Client: Which surface of this bacterial antibiotic biosynthesis monooxygenase does my nanobody cover?
Target: MYTLIARWTIKEDCAPQACTALRQLARAVRKNEPDTLLYLIHLPDPKGLSLPTQSPLVVTFFEVYRNKAAFLAHLNGKIFQAFVARHRDLFLTTTATGDDGKPVVSPFVLVDALRREAGYVRRAAATG
Starting nanobody: EVQLVESGGGLVQAGGSLRLSCVASGITSSIYNMAWYRQPPGNERDWVATILGRDIYYADSVKGRFTVSRDNAKNTLYLQMNSLEPEDTATYYCWDYSFLIWGQGTLVTVSS

Here is the predicted structure of the unmutated complex.
């Protein structure tokens, strides 16, 4: 299995469009990518606890692929590439320029691959 | 503003070789995570190769014939194309995963 997270930041005033696009992305992945075993897209819960306080615009992807080849097929595939082509402008990248003419630092993470050191998944949680 | 500019395309005979360059400008950090795509005439853009840090991956159709390399000092990505076939005729684009941008493309025509 190949496990990773990604983090994208939604631009100010783009949350409704971004959330609609993210839901469409998740549906297309579920329908068309059987080797993408888990594809969960989260926004911060406005009623949830966050320590330290987090931006309400940071999207977290939890992804599990059958193997690294399955991840690369998703990354370089039609669904993800079409999503980027249509919706890139809804998100911050490291290309943004601040008022002082310098790049705005974005917490953009395309891939943070993870090795499970410990833990478990209960069978009932995998159906949720 | 980050920009990617491809060059090195042209007309080449089948069996020949060509090296494409993709120069990145406006980047404050090294280019590590890049790809090559190609768009054959009248067709969709197809994945060719990906470099993620030190790891390099190729589409099956180009394995053994194409080689990706990177010169971080020049912010330049290369695609060495050998044993070219007419099916390799396309506009070639580089892609940067960190900035989610394409270059303008460079046309490669392989004559039979």
């Amino acid at each position: 299995m190949y496990t990773l997270i990604a983090r994208w930041t939604i631009k100010e005033d783009c949350a409704p469009q971004a959330c609609t696009a993210l839901r469409q992305l998740a549906r297309a992945v579920r329908k068309n990518e059987p080797d993408t075993l888990l594809y969960l897209i989260h926004l911060p819960d406005p009623k949830g606890l966050s320590l330290p306080t987090q931006s309400p615009l940071v999207v977290t992807f939890f992804e599990v692929y059958r193997n690294k080849a399955a991840f690369l097929a998703h990354l370089n595939g039609k669904i993800f590439q079409a999503f980027v082509a249509r919706h890139r402008d809804l998100f911050l990248t490291t290309t943004a320029t601040g008022d002082d003419g310098k790049p705005v630092v974005s917490p953009f993470v395309l891939v943070d691959a993870l090795r499970r050191e410990a833990g478990y998944v209960r069978r009932a949680a995998a159906t949720g | 503003e980050v920009q990617l500019v491809e060059s090195g395309g042209g007309l080449v005979q089948a069996g020949g070789s060509l090296r494409l360059s993709c120069v990145a400008s406006g980047i404050t950090s090294s280019i590590y995570n890049m790809a090559w795509y190609r768009q054959p005439p009248g067709n969709e853009r197809d994945w060719v190769a990906t470099i993620l840090g030190r790891d390099i991956y190729y589409a099956d159709s180009v394995k053994g014939r194409f080689t990706v390399s990177r010169d971080n000092a020049k912010n330049t990505l290369y695609l060495q194309m050998n044993s070219l076939e007419p099916e390799d005729t396309a506009t070639y684009y580089c892609w940067d995963y960190s900035f989610l941008i394409w270059g303008q493309g460079t046309l490669v025509t392989v004559s039979s």

Consultant: A helical face and the neighboring strands and loops. Every structure and outcome here comes from a prediction model, with nothing measured in a lab. Numbering runs sequentially along each chain.

Client: What does W95F+I101F do in CDR3?

Consultant: It is expected to enhance affinity. The smaller ring at 95 still meets target V84, while F101 rests against target R88, which isoleucine only grazed. Framework W102 also gains target Q81. The mutations' shares are inseparable, and both carry forward into the parent, the best design so far.

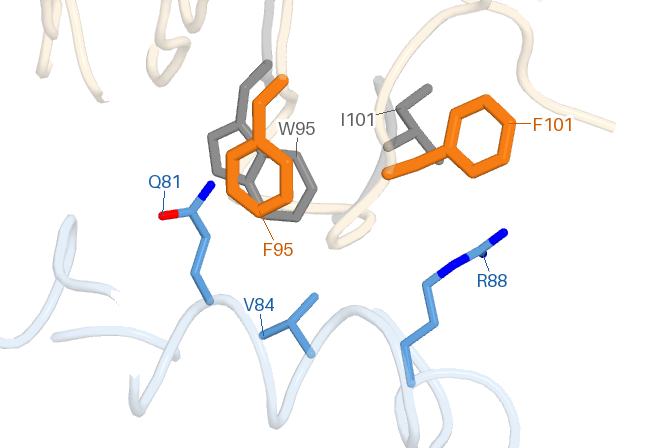
W95F+I101F near target Q81, V84 and R88, with old side chains gray, new ones orange and target residues blue. Dashes in these pictures mark polar contacts in a single prediction; the description keeps to bonds found in a majority of the models.

Client: And I27F+T28H+F99N?

Consultant: Computed binding goes up sharply. In CDR1, F27 trades target T97 for T95, P103, V104 and V105, while residue 28 shifts from target T95 and P103 to V105. F99 simply leaned on target T95; N99 hydrogen-bonds to the target's T93, R88 and the backbone of T94 and T95. Broader packing and satisfied polar groups plausibly both help. This becomes the parent.

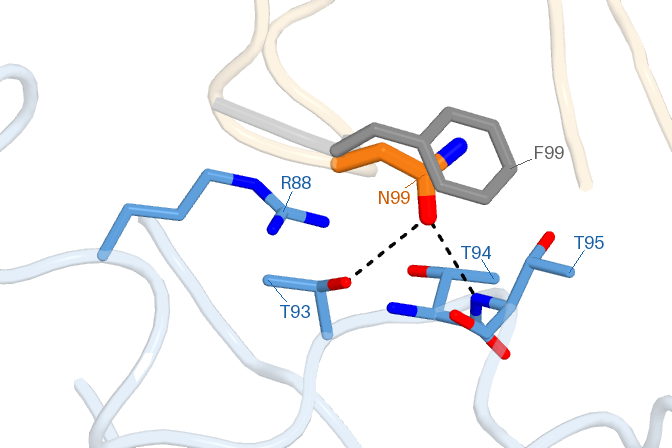
F99N with target R88, T93, T94 and T95.

Client: What about F95K+Y97I?

Consultant: The predicted effect is strongly negative, and no reliable pose emerges. The parent's Y97 lies against target L75 and L110 and hydrogen-bonds to N76. Isoleucine cannot make that bond, and lysine puts charge by the target's nonpolar V84. The parent stays.

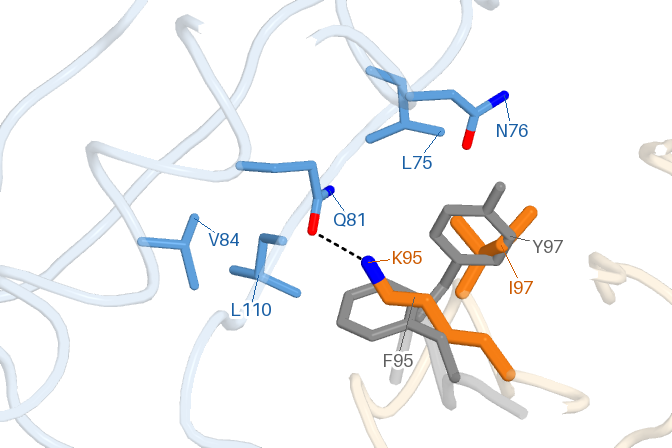
Y97I+F95K with target L75, N76, V84 and L110.

Client: How does F27Y+L100Y fare?

Consultant: It underperforms badly in silico, with its placement uncertain. The parent's L100 nestles among target W8, V84, T93 and F108, where tyrosine may be too bulky. Y27 also brings a hydroxyl to a mostly nonpolar patch.

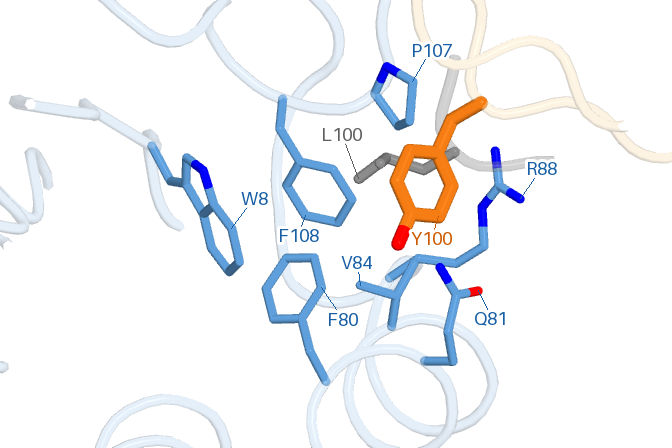
L100Y with target W8, V84, R88 and F108.

Client: Suppose we take H28F+L100H.

Consultant: That is predicted to impair binding severely. Without a trustworthy pose, I can only suggest that histidine suits leucine's greasy pocket poorly, or that F28 disturbs the contact with target V105.

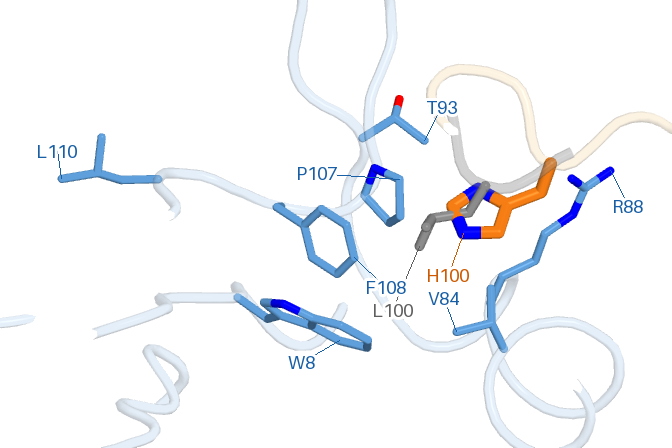
L100H with target W8, V84, T93 and F108.

Client: What happens with S98I+L100F+F101L?

Consultant: Computed binding goes down steeply. S98 hydrogen-bonded to target T94, including backbone to backbone; I98 loses those bonds and just brushes target F108. F100 keeps most of leucine's neighbors, and residue 101 hardly engages either way. F27 leaves target V104 and V105, suggesting a disturbance beyond CDR3.

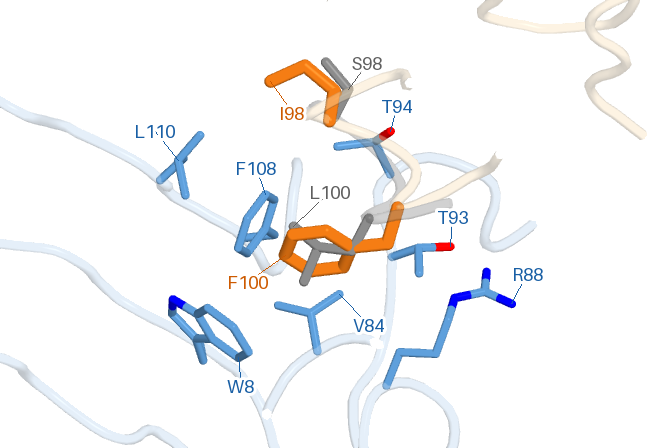
L100F+S98I with target W8, V84, T94 and F108.

Client: And D55E+F95L+Y97E?

Consultant: It is expected to reduce affinity greatly, and the model cannot settle on a pose. D55, in CDR2, only skimmed target K68. The likelier costs are losing the ring against target V84 and putting a carboxylate beside target L75 and L110.

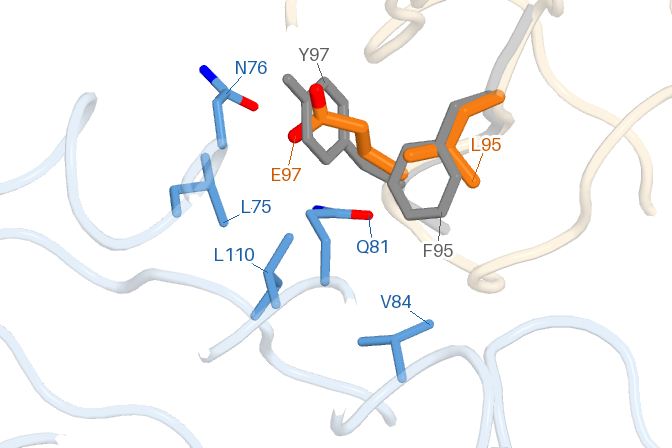
Y97E+F95L, laid onto the parent's pose, with target L75, V84 and L110.

Client: What does F95I+S98N give?

Consultant: A large drop in computed binding. I95 loses target V84, N98 loses the bonds to target T94, and CDR1 comes off target V105. A new salt bridge from D55 to target K68 apparently cannot compensate.

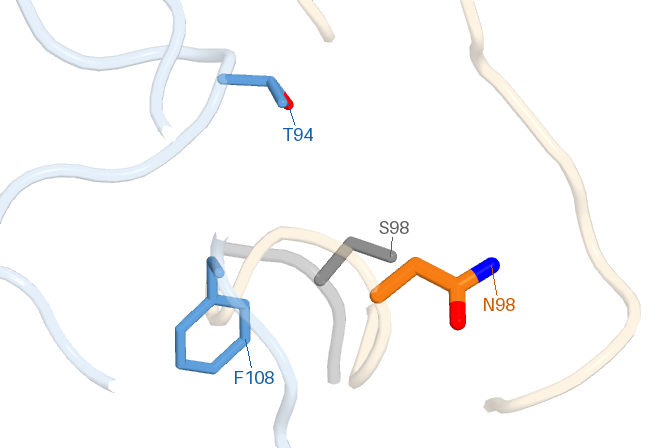
S98N with target T94 and F108.

Client: How about F27N+Y97F?

Consultant: This candidate heavily underperforms the parent in silico. N27 gives up the strand patch, scarcely reaching target T95. F97 still covers target L75 and L110 but lacks the hydroxyl that bonded to N76. Framework Y37 loses a bond to that target asparagine too. Either mutation could be responsible.

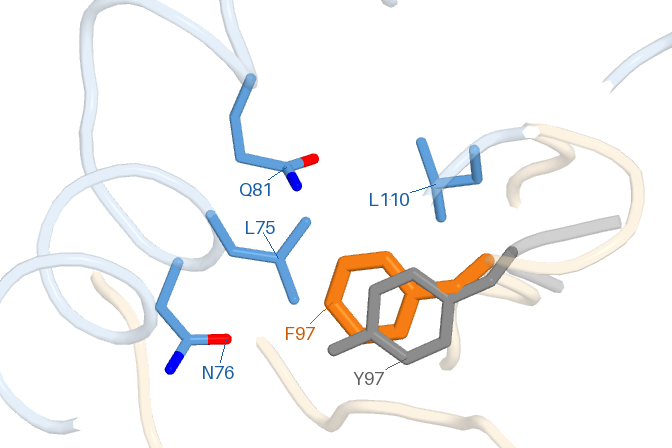
Y97F with target L75, N76 and L110.

Client: What is the prediction for F27H+D55S+Y97K?

Consultant: Binding is predicted to be greatly impaired, with no dependable pose. Two rings that covered hydrophobic target residues become polar or charged, which probably matters more than D55's faint contact.

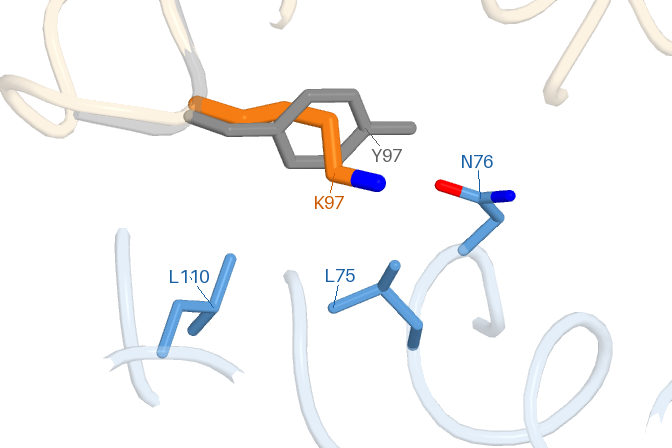
Y97K, laid onto the parent's pose, with target L75, N76 and L110.

Client: And F95L+Y97N+L100F?

Consultant: Expected affinity is much reduced, and the new contacts cannot be read reliably. Asparagine can hydrogen-bond, but seems too short to span target L75, L110 and N76 as tyrosine does. Both side chains against target V84 change shape as well.

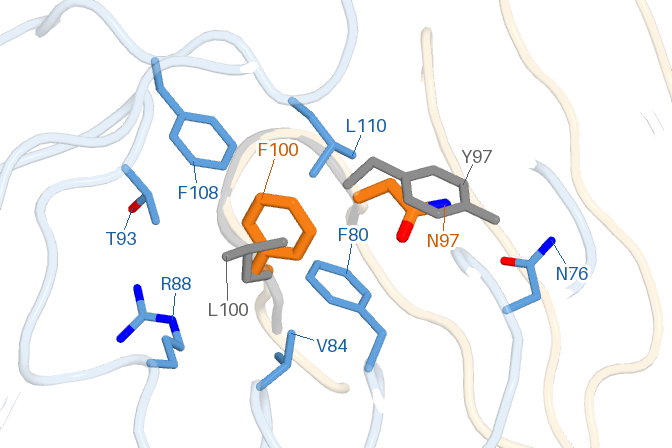
L100F+Y97N, laid onto the parent's pose, with target N76, V84, F108 and L110.

Client: What comes of Y57L+S98N+L100R?

Consultant: The predicted effect is very negative, leaving the pose undetermined. In CDR2, Y57 sat against target K68 and L72 and hydrogen-bonded to the lysine, which leucine's side chain cannot do. Arginine would also bring charge into the pocket by target W8.

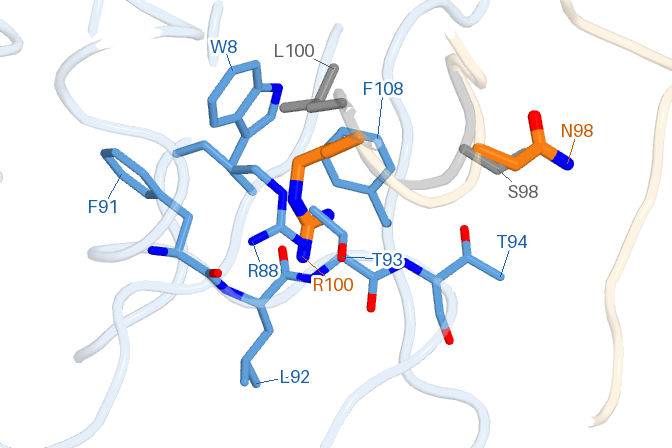
L100R+S98N, laid onto the parent's pose, with target W8, T94 and F108.

Client: What about Y57E+S98Q?

Consultant: Computed binding goes down, clearly but not drastically. E57 keeps target L72 but loses K68 despite the opposite charge; D55 pairs with that lysine instead. Q98 preserves the bonds to target T94, so I suspect the missing tyrosine.

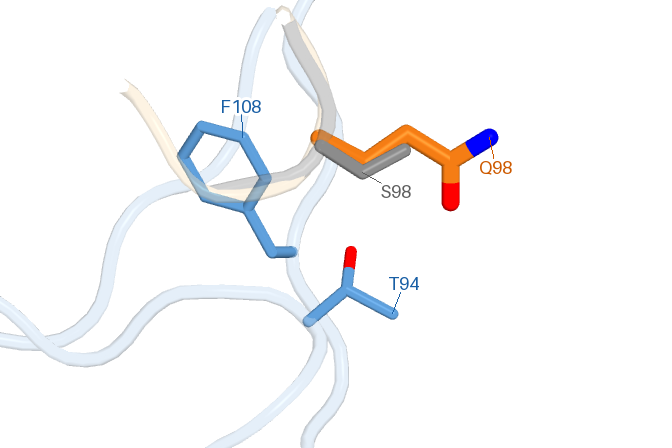
S98Q with target T94 and F108.

Client: And F27I+Y57E?

Consultant: It is predicted to impair binding greatly. E57 behaves as before, but I27 finds no lasting contact, H28 leaves target V105, and S98 releases target T94. Since both candidates share Y57E, the deeper fall suggests that F27 helps hold CDR1 and CDR3 in place.

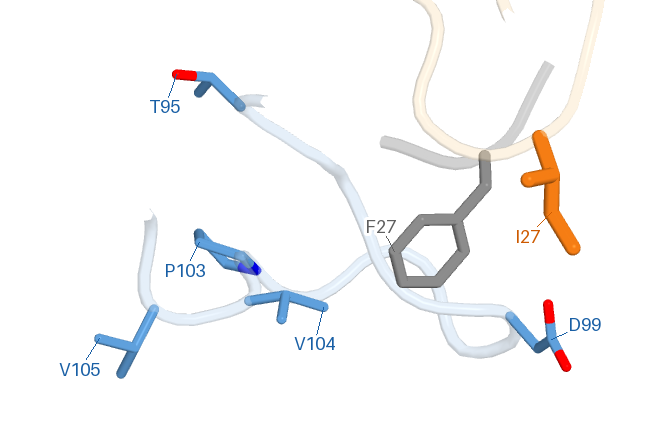
F27I with target T95, P103, V104 and V105.

Client: How does F27W+Y57H+S98F do?

Consultant: It underperforms in silico by a wide margin and yields no credible pose. Tryptophan may overfill the patch at target V104 and V105, histidine may fall short of target K68, and phenylalanine may crowd the backbone pairing with target T94.

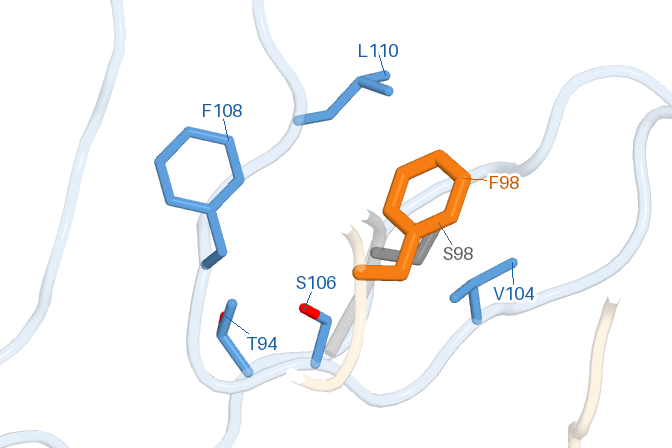
S98F with target T94, V104, F108 and L110.

Client: What about Y97L+N99R?

Consultant: Computed binding falls a long way. L97 retains target L75 and L110 but not the bond to N76. R99 reduces asparagine's network to one backbone hydrogen bond with target T93, and F27 slips off target V104 and V105. Hydrophobic contact at 97 seems insufficient to offset these losses.

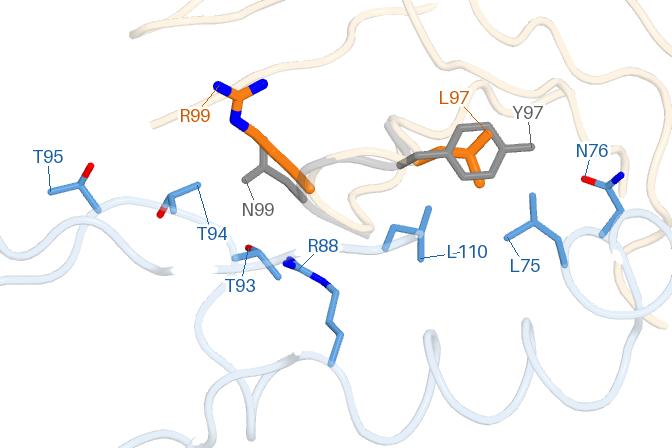
N99R+Y97L with target L75, N76, T93 and L110.

Client: And H28Q+Y97H+N99H?

Consultant: A strongly negative effect is predicted, with no convincing placement. Histidine offers hydrogen bonds, but probably lacks tyrosine's reach toward target N76 and asparagine's fit at target T93 to T95. Q28 also removes the ring against target V105.

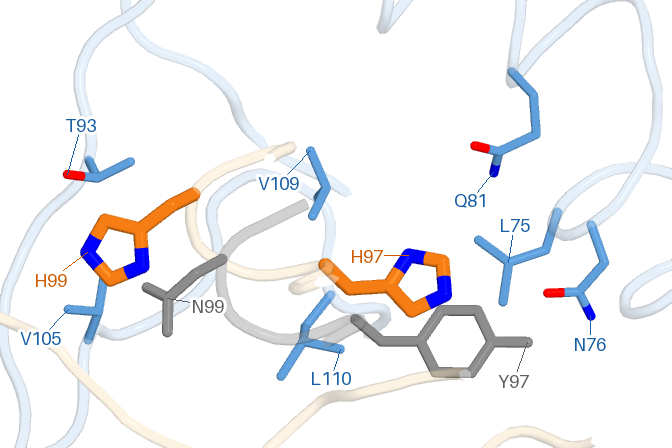
N99H+Y97H with target L75, N76, T93 and L110.

Client: What does H28D+N99L+L100Q do?

Consultant: It is expected to reduce affinity substantially, and the pose is unresolved. The chemistry looks mismatched: charge beside target V105, a nonpolar side chain among the target's threonines, and an amide in leucine's hydrophobic pocket.

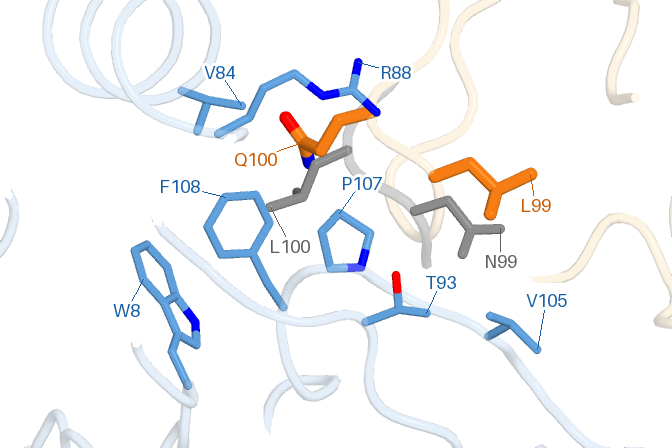
L100Q+N99L with target W8, V84, T93 and F108.

Client: Which design comes out best overall?

Consultant: The parent carrying I27F+T28H+W95F+F99N+I101F. Its predicted binding is far better than the start's, and its modelled interface is confident.
Final nanobody: EVQLVESGGGLVQAGGSLRLSCVASGFHSSIYNMAWYRQPPGNERDWVATILGRDIYYADSVKGRFTVSRDNAKNTLYLQMNSLEPEDTATYYCFDYSNLFWGQGTLVTVSS

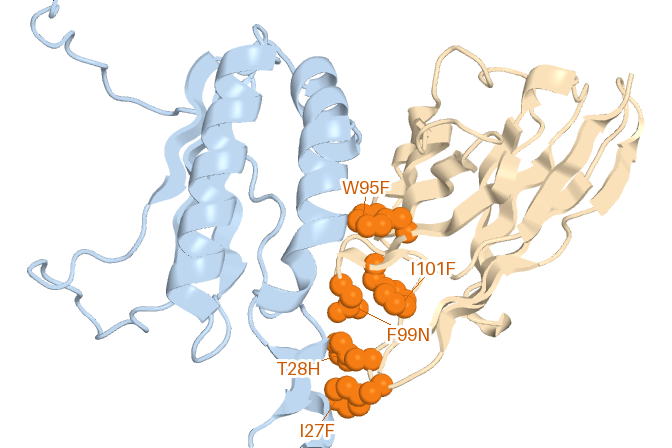
The final complex, target pale blue and binder pale orange, with side chains changed from the start as orange spheres.

Client: So what does this target want from a binder?

Consultant: The predictions favor hydrophobic anchors alongside well-placed hydrogen bonds, though mutations always came in groups, so individual preferences are inferences. In CDR3, they favor F95 against target V84, Y97 covering target L75 and L110 while bonding to N76, and L100 in the pocket by target W8 and F108. Residue 98 should preserve backbone pairing with target T94, as serine and glutamine do, and N99 suits the polar stretch from target T93 to T95.

Elsewhere, they favor F27 and H28 on the target's P103 to V105 strand, and Y57 against target K68 and L72. Binder Y37, W47 and T50 surround target N76, and W102 covers target Q81, V84 and A85; these four were never varied.

The predictions argue against charge at 95, 97 or 100, losing the ring or hydroxyl of Y97, larger or more polar residues at 27 and 100, and trading these contacts for peripheral salt bridges.